The surface that this binder covered, on uroporphyrinogen-III synthase from Alphaproteobacteria, was a patchwork of short helices and the loops between them. It mixed exposed hydrophobic side chains with charged ones and with stretches of backbone open to hydrogen bonding. The binder was a largely helical miniprotein of 94 residues.

The target sequence was: MSDRSPTITKDPAFRPRIWVTRTSPDNEKTAGALRQLGFDALVLPALRVDGLPAKTLDEQPDAIVFTSVNGVRHHSICPAYLDIPVFAVGNRTAQSAALAGYTKVVSADGDVSDLERLIVQSLPPGSRILHLSARRPAGDLTGNLHRKGYRAIRMAVYETRENTVADLLANLPGLERIGGIMIHSPRAGRVVRCCLDKSPRRFDGIVYCISAAAAAPFVGMEGIDIRVAARPDEAAMLNLIGNT

The starting binder was: NSSSRSSRRVRYYPDLSNFSSVARAFYRLRDQYRSSSGGSELSEELLEELRQLYRAYLRVAREQFGSDDSDAQELFKSLLALGFGAELAEEVLR

Computed backbone of the complex, before any changes:
């Protein structure tokens, strides 16, 4: 018969535990949805988002820019700035800014190129623009705005860090007790792959990936089942898990 | 022991009708908490005021966005944790 653990192929109700590797706070939504589907959600994030120490601003900006909900969640809110125009990359980030109390929020409803275009259409050159960003943002928004005559200033207010493999392994039950792992980003996938490689116990369950890029770290692994969501969203991830 | 409540100790927020006003009341309370010492770490008065602001926060968010309350809850939890610490944030939301 199989050279692997026989419990995997013949016990459809066995191993209902799924490792949720997603960052806080979205991991609680995912865990809740899994529990409603009848799974045991193990919440142990592969990455974490840390706030950075507040820095003093010398002058009030003419506009504030957010490219992530994390910029909204981790910046030190100055009440005197709540009436300054805010440009947000997408609708979720815009809603988060409005929920934080900003009164003049506009969403580019797109990517950073759409956001840059929106800013150029809305503000005269020379405007002071404050980007409340990750320590290492993807791309060069402030550089592009500088080339177009804006005074763009970037302030790092959060960073995404990898939890160590040692800490993750210390907090995992035996991998033979986990039936599935959810992967929501390529970076989280790389961290989890390192955990699987360094574990004394081999993982032989299902890896549920939000995208092909999130799945890439697992390609070539023996004895696992890699499944990629039809769309890169939570509903598609949950459908992928509930269908199995 | 005093179980008496005076209106001066528990600030009542009856007229928070838009998101900026809720936010400004929250940030004022945050700043007051940070400047206080002694018995304001997790007082019943602070907890009740934060819960009033949380309820107003959810109501205004629903009215203005037709919104999924989960996003408002997540952001308010983040604001609480940043302003008051994670343990008090969990207690307010319990």
């Amino acid at each position: 018969m199989s050279d692997r653990s026989p419990t995997i192929t013949k016990d459809p109700a066995f191993r209902p535990r799924i490792w949720v590797t997603r960052t806080s706070p979205d991991n609680e939504k995912t865990a809740g949805a899994l529990r409603q589907l009848g799974f045991d959600a193990l919440v142990l994030p592969a990455l974490r988002v840390d706030g950075l120490p507040a820095k003093t601003l010398d002058e009030q900006p003419d506009a504030i820019v957010f490219t992530s909900v994390n910029g909204v969640r981790h910046h030190s809110i100055c009440p005197a700035y709540l009436d300054i125009p805010v440009f947000a990359v997408g609708n979720r980030t815009a809603q988060s800014a409005a929920l934080a109390g900003y009164t003049k929020v506009v969403s580019a409803d797109g990517d950073v190129s759409d956001l840059e275009r929106l800013i150029v259409q809305s503000l005269p050159p020379g405007s002071r623009i404050l980007h409340l960003s990750a320590r290492r943002p993807a791309g060069d928004l402030t550089g592009n705005l500088h080339r177009k005559g804006y005074r763009a200033i970037r302030m790092a207010v959060y960073e995404t860090r990898e939890n160590t493999v040692a800490d993750l392994l210390a907090n995992l039950p035996g991998l033979e007790r986990i039936g599935g792992i959810m992967i929501h980003s390529p970076r989280a996938g790389r961290v989890v792959r390192c955990c699987l490689d360094k574990s004394p116990r081999r993982f032989d369950g299902i890896v549920y990936c939000i995208s092909a890029a999130a799945a890439a770290p697992f390609v070539g692994m023996e004895g696992i089942d890699i499944r990629v969501a039809a769309r890169p969203d939570e509903a598609a991830m949950l459908n992928l898990i509930g269908n199995t | 022991n005093s179980s008496s409540r005076s209106s001066r100790r528990v600030r009542y927020y009856p007229d928070l009708s838009n998101f900026s006003s809720v936010a400004r009341a929250f940030y004022r309370l945050r700043d007051q908490y940070r400047s206080s010492s002694g018995g304001s770490e997790l007082s019943e008065e602070l907890l009740e005021e934060l819960r009033q602001l949380y309820r107003a926060y959810l109501r205004v968010a629903r009215e203005q966005f037709g919104s999924d309350d989960s996003d408002a809850q997540e952001l308010f939890k983040s604001l609480l944790a940043l302003g008051f610490g994670a343990e008090l944030a969990e207690e307010v939301l319990r």

All the structures and effects here came from a prediction model rather than from experiment, and real binding may differ.

At the outset, the binder's second helix reached from the target's I77 and P79 across to L99 and A100. Its third and fourth helices also gathered around the target's L99, and the fourth extended toward P25 and K29. Each variant was built on the current lead, initially this starting design, and compared with it.

We begin with R24F, in the binder's second helix. The arginine lay against the target's L82, hydrogen-bonded to the backbone of P79 and formed a salt bridge with D83. This variant's predicted engagement with the target faded sharply. The model could not place it reliably, so there were no new contacts to inspect. Phenylalanine can make neither of those polar interactions, which probably explains the loss.

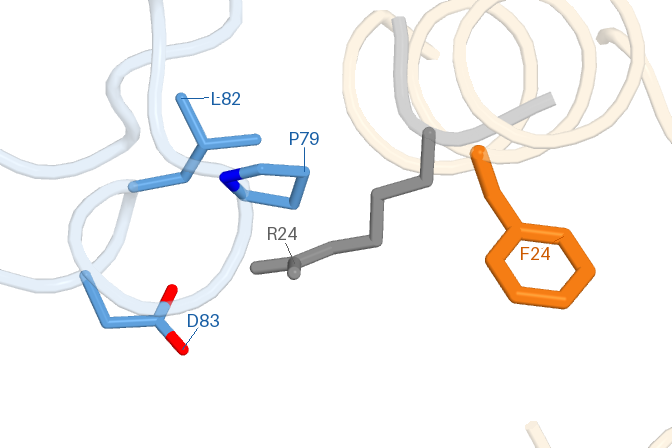
R24F near the target's P79, L82 and D83, with the variant laid onto the earlier pose, the old side chain gray, the new one orange and target residues blue. Only one of the repeated predictions is pictured each time, with dashes for its possible hydrogen bonds; only those that persist from model to model count as bonds in the text.

D71V, in the fourth helix, replaced an aspartate that formed a salt bridge with the target's K29. Predicted binding trailed far behind that of the current lead, and again no trustworthy arrangement emerged. Valine removes the charge and is less at home in a helix start, so either the interface or the local fold could have suffered.

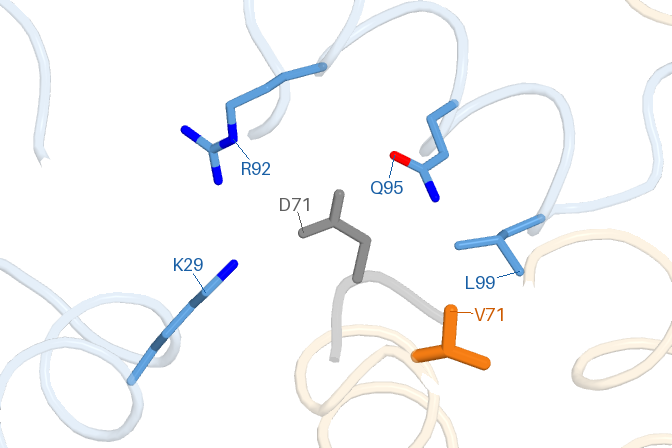
D71V beside the target's K29, R92, Q95 and L99.

The next variant combined F26I, Y57T and L75Q. The binder's F26 had no lasting target contact, Y57 touched the target's L99 and hydrogen-bonded to its backbone, and L75 rested against R73, L99 and A100. The short version: likely worse binding. The binder shifted, with neither I26 nor T57 holding the target, although Q75 touched L99 and bonded to its backbone. Binder residues 20 and 79 gained contacts, while those with the target's Q95, K29 and P25 fell away. A thinner hydrophobic covering over L99 was a plausible cause, but the substitutions could not be judged separately.

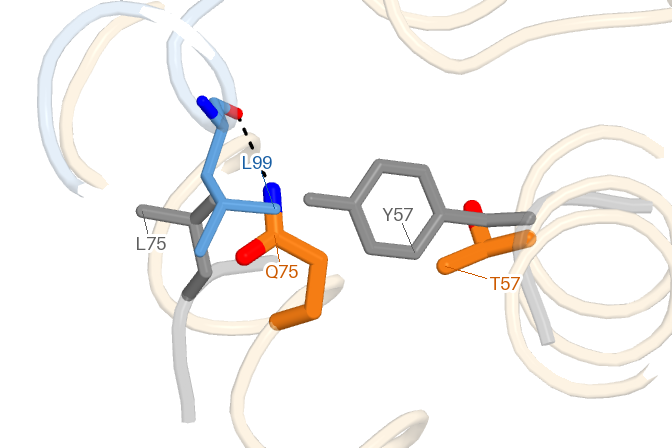
L75Q and Y57T around the target's L99, with the old binder laid onto the new pose.

Then came S20A, R30L and L79I together. The binder's S20 grazed the target's G101 and T103, R30 hydrogen-bonded to the backbone of I77, and L79 just reached that same isoleucine. What happened to predicted binding was that it went down. A20 and I79 stayed marginal, L30 lost hold of the target, and the binder's Y27 gave up its contact with the target's L82 and its bond to A100. Losing polar attachments with little in return may have been the cost, though no single substitution could be blamed.

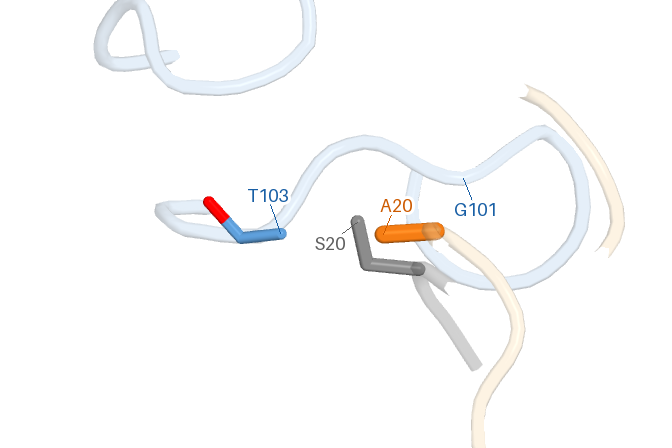
S20A next to the target's G101 and T103.

L82R changed a leucine in the binder's fourth helix that only brushed the target's R73 and H75. Here, engagement with the target likely intensified. The arginine hydrogen-bonded to the backbones of R73 and H75 and lay along H74, while the binder's F65 lost touch with Q95 and its L75 with R73. Carbonyl oxygens at the end of a helix often lack partners, and a long side chain rich in hydrogen-bond donors probably suited this spot. This variant became the current lead.

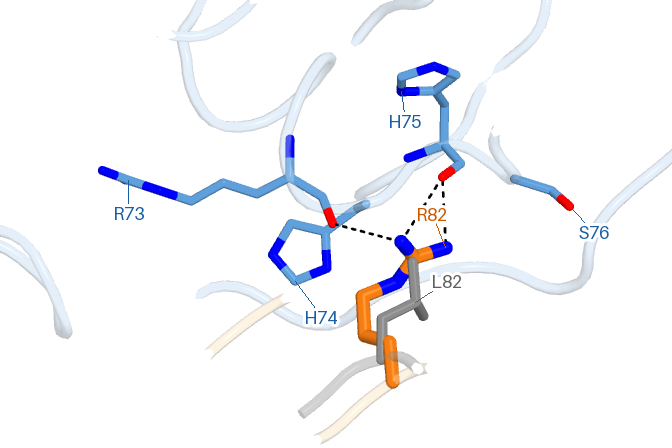
L82R alongside the target's R73, H74, H75 and S76.

E74N, in the same helix, replaced a glutamate resting against the target's P25. Modelled binding surpassed that of the current lead. The asparagine still touched P25. Elsewhere, the binder's F65 traded the target's A98 for Q95, A72 settled against L99, and D71 came close to the like-charged D26. Those contacts did not clearly explain the gain, although removing a negative charge near the target's acidic D26 and E28 may have helped. E74N was carried forward with L82R.

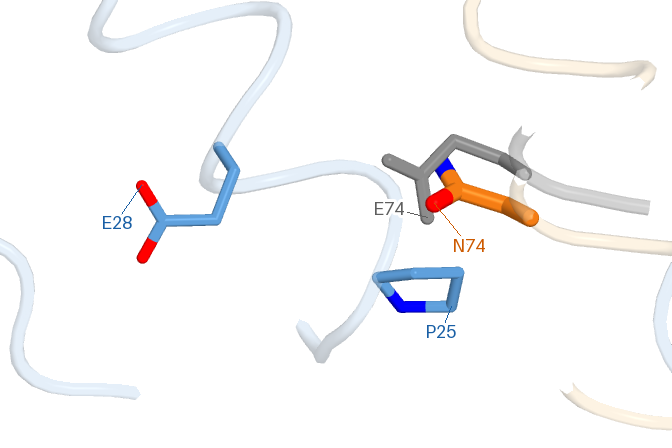
E74N by the target's P25 and E28.

A72F put an aromatic ring in place of that small binder residue against the target's L99. In short, binding was predicted to be much worse. The ring reached both Q95 and L99, but the binder moved, losing the backbone hydrogen bonds from R24 and R30 and the contact between L75 and the target's A100. There was probably too little room, so that a local gain in contact disturbed the fit elsewhere.

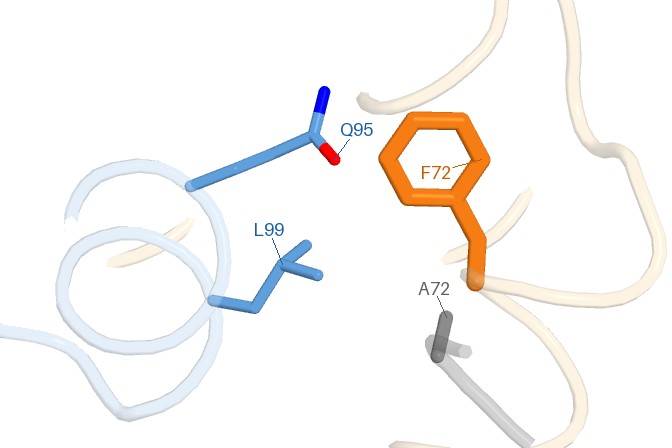
A72F facing the target's Q95 and L99.

F65Y added a hydroxyl to a ring in the binder's third helix that lay on the target's Q95 and L99. Expected binding stayed about where it was. Tyrosine kept the same neighbors, suggesting that the hydroxyl fitted here but found nothing useful to do. The current lead kept its phenylalanine.

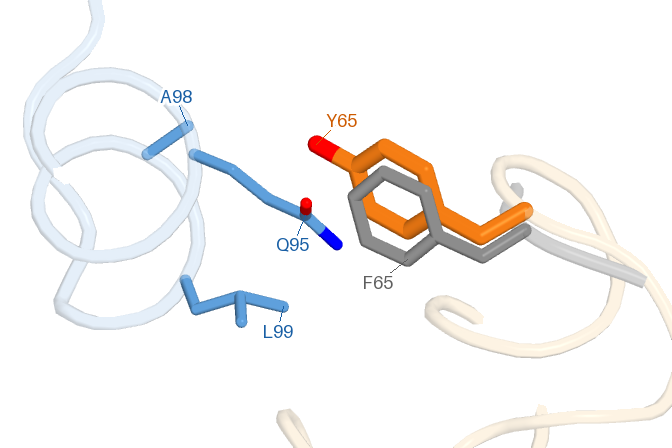
F65Y over the target's Q95, A98 and L99.

R30Y, in the second helix, replaced the arginine that bonded to the backbone of the target's I77. The variant's engagement likely weakened a great deal. Tyrosine found no stable contact, and the binder's Y27 lost both its touch on the target's L82 and its bond to A100. The same losses had accompanied leucine at position 30, so the arginine's reach and polar tip may have helped seat this helix.

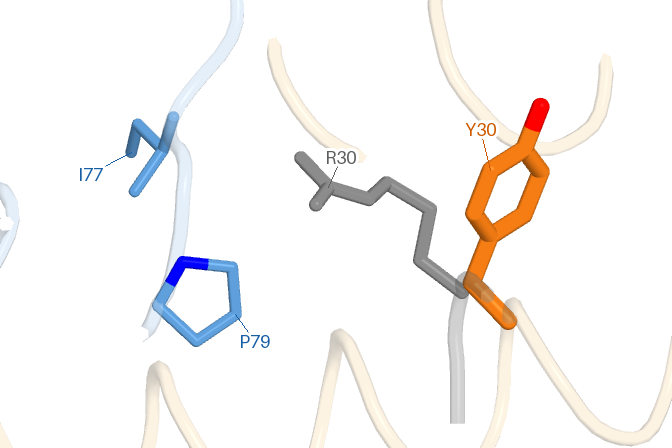
R30Y near the target's I77 and P79.

Next, Y27H, F65Y and N74K were made together. The binder's Y27 spanned the target's I77, P79 and L82 and bonded to the backbone of A100, while F65 touched Q95 and L99, and N74 touched P25. Predicted binding fell far short of the current lead's, and the complex was too uncertain to interpret. Since F65Y alone had been neutral, suspicion fell on the smaller, more polar ring at 27, the new charge at 74, or the combination.

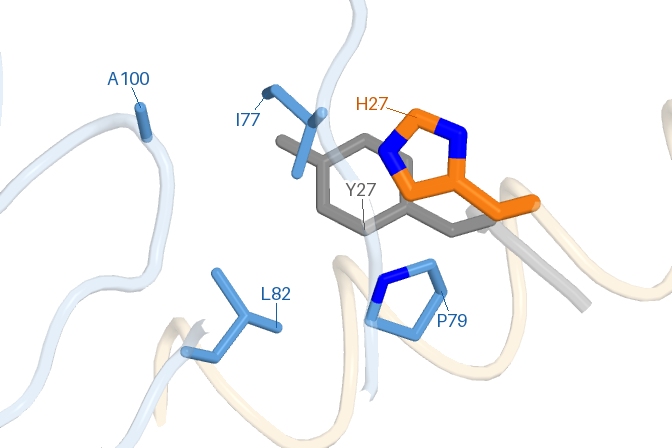
Y27H among the target's I77, P79, L82 and A100.

Another variant brought together P14K, S20A and L79Y. The binder's P14, in the first helix, had no regular target contact, S20 skimmed the target's G101 and T103, and L79 skimmed I77. The brief answer: likely better binding. K14 remained off the interface and A20 at its fringe, but Y79 lay against the target's I77 and A100 and hydrogen-bonded to the backbone of V72. The binder's F65 also regained A98. This came despite Y27 losing its links to the target's L82 and A100, and R30 its bond to I77. Tyrosine's blend of hydrophobic ring and hydroxyl may have compensated, though it was never tested alone. All three substitutions entered the current lead.

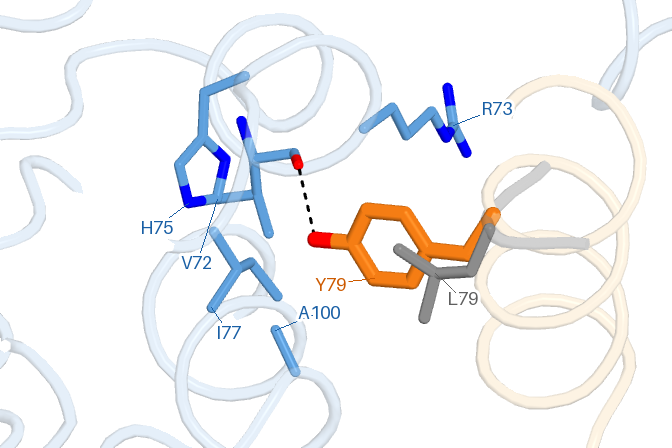
L79Y amid the target's V72, R73, H75, I77 and A100.

F65Y was then tried on this new background, where the phenylalanine touched the target's A98 as well as Q95 and L99. This time, predicted binding went down. Tyrosine kept Q95 and L99 but lost A98, and a regained salt bridge between the binder's D71 and the target's K29 did not make up for it. The earlier lead had no A98 contact from this ring to lose, which may be why the same substitution was harmless there.

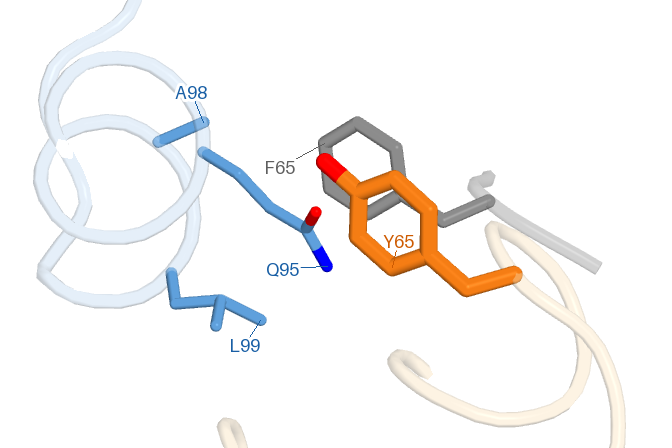
F65Y against the target's Q95, A98 and L99.

E41S changed a glutamate in a binder loop with no persistent target contact. Engagement likely remained steady. The serine made no lasting contact either, as one might expect away from the interface, and the substitution was not kept.

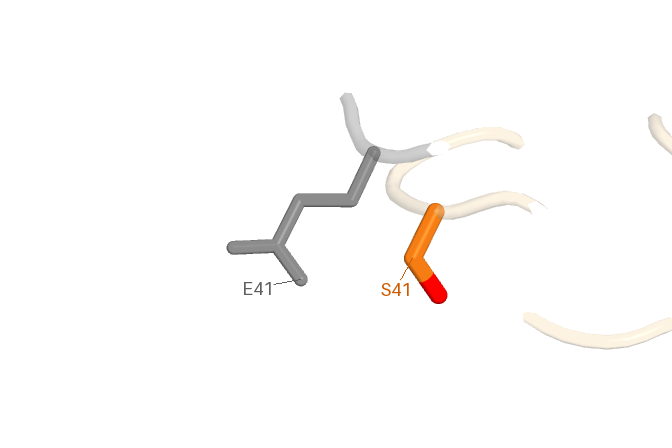
E41S, with no target residue close enough to be drawn.

A23L, A61E and F65L came as a group. The binder's A23 lightly touched the target's L82, A100 and G101, A61 lightly touched L99, and F65 covered Q95, A98 and L99. Computed binding lagged far behind that of the current lead, with no dependable placement of the binder. Crowding at the alanine sites, a charge beside L99 and the missing ring were all possible causes.

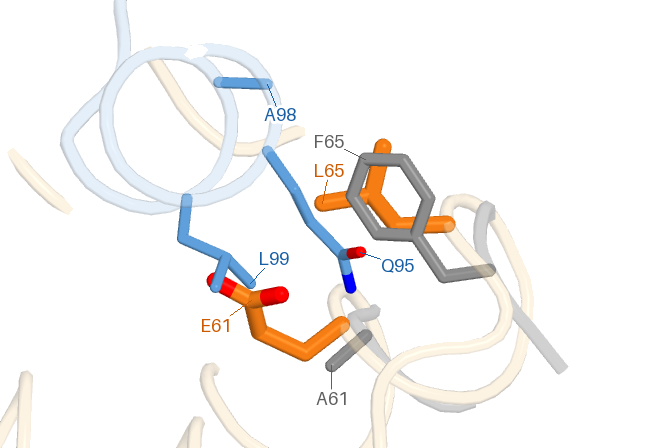
F65L and A61E near the target's Q95, A98 and L99, with the variant laid onto the earlier pose.

A61S altered only that third-helix alanine at the edge of the target's L99. The upshot: likely much worse binding. Serine made no consistent target contact, and the binder's R24 lost its bond to the backbone of the target's P79. The contacts hardly explained so large an effect. Perhaps this position needed to be nonpolar, which would also fit the result with glutamate.

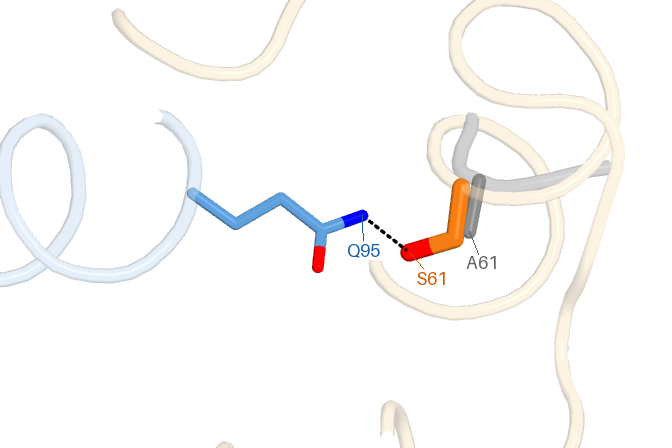
A61S near the target's Q95, with the old binder laid onto the new pose.

The best design overall therefore carried P14K, S20A, E74N, L79Y and L82R. Its predicted binding was far better than the starting design's, and its interface was modelled with confidence.

Its sequence was: NSSSRSSRRVRYYKDLSNFASVARAFYRLRDQYRSSSGGSELSEELLEELRQLYRAYLRVAREQFGSDDSDAQNLFKSYLARGFGAELAEEVLR

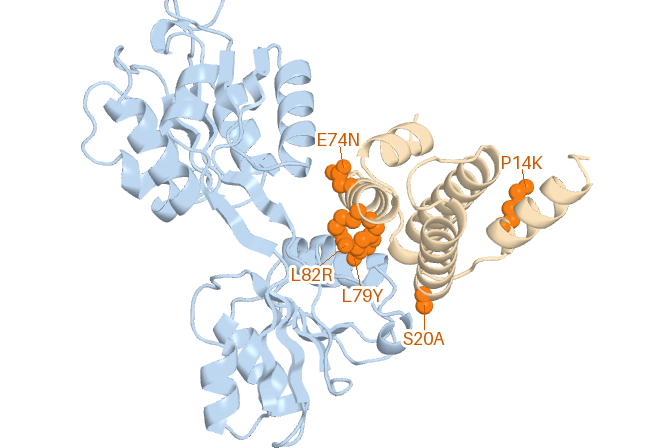
The whole final complex, with the target pale blue, the binder pale orange and the side chains that differ from the start as orange spheres.

So what did this target want? The predictions favored a close, largely hydrophobic fit around its L99, supplied by the binder's F19, Y57, F65 and L75, with alanines at 61 and 72. They favored long or hydroxyl-bearing side chains that could reach the target's backbone: R24 to P79, R82 to R73 and H75, and probably Y79 to V72, supported by S78 bonding to R73. The binder's Y27 covered the target's I77 and P79, and arginine seemed preferable at 30, even though its hydrogen bond did not persist. Near the target's P25, neutral asparagine was preferred to glutamate at binder position 74, while position 71 favored keeping its aspartate, which finally paired with the target's R92. The things to avoid, by these predictions, were bulk at 72, polarity at 61, a hydroxyl on the ring at 65, and trading the charged side chains at 24, 30 or 71 for uncharged, hydrophobic ones.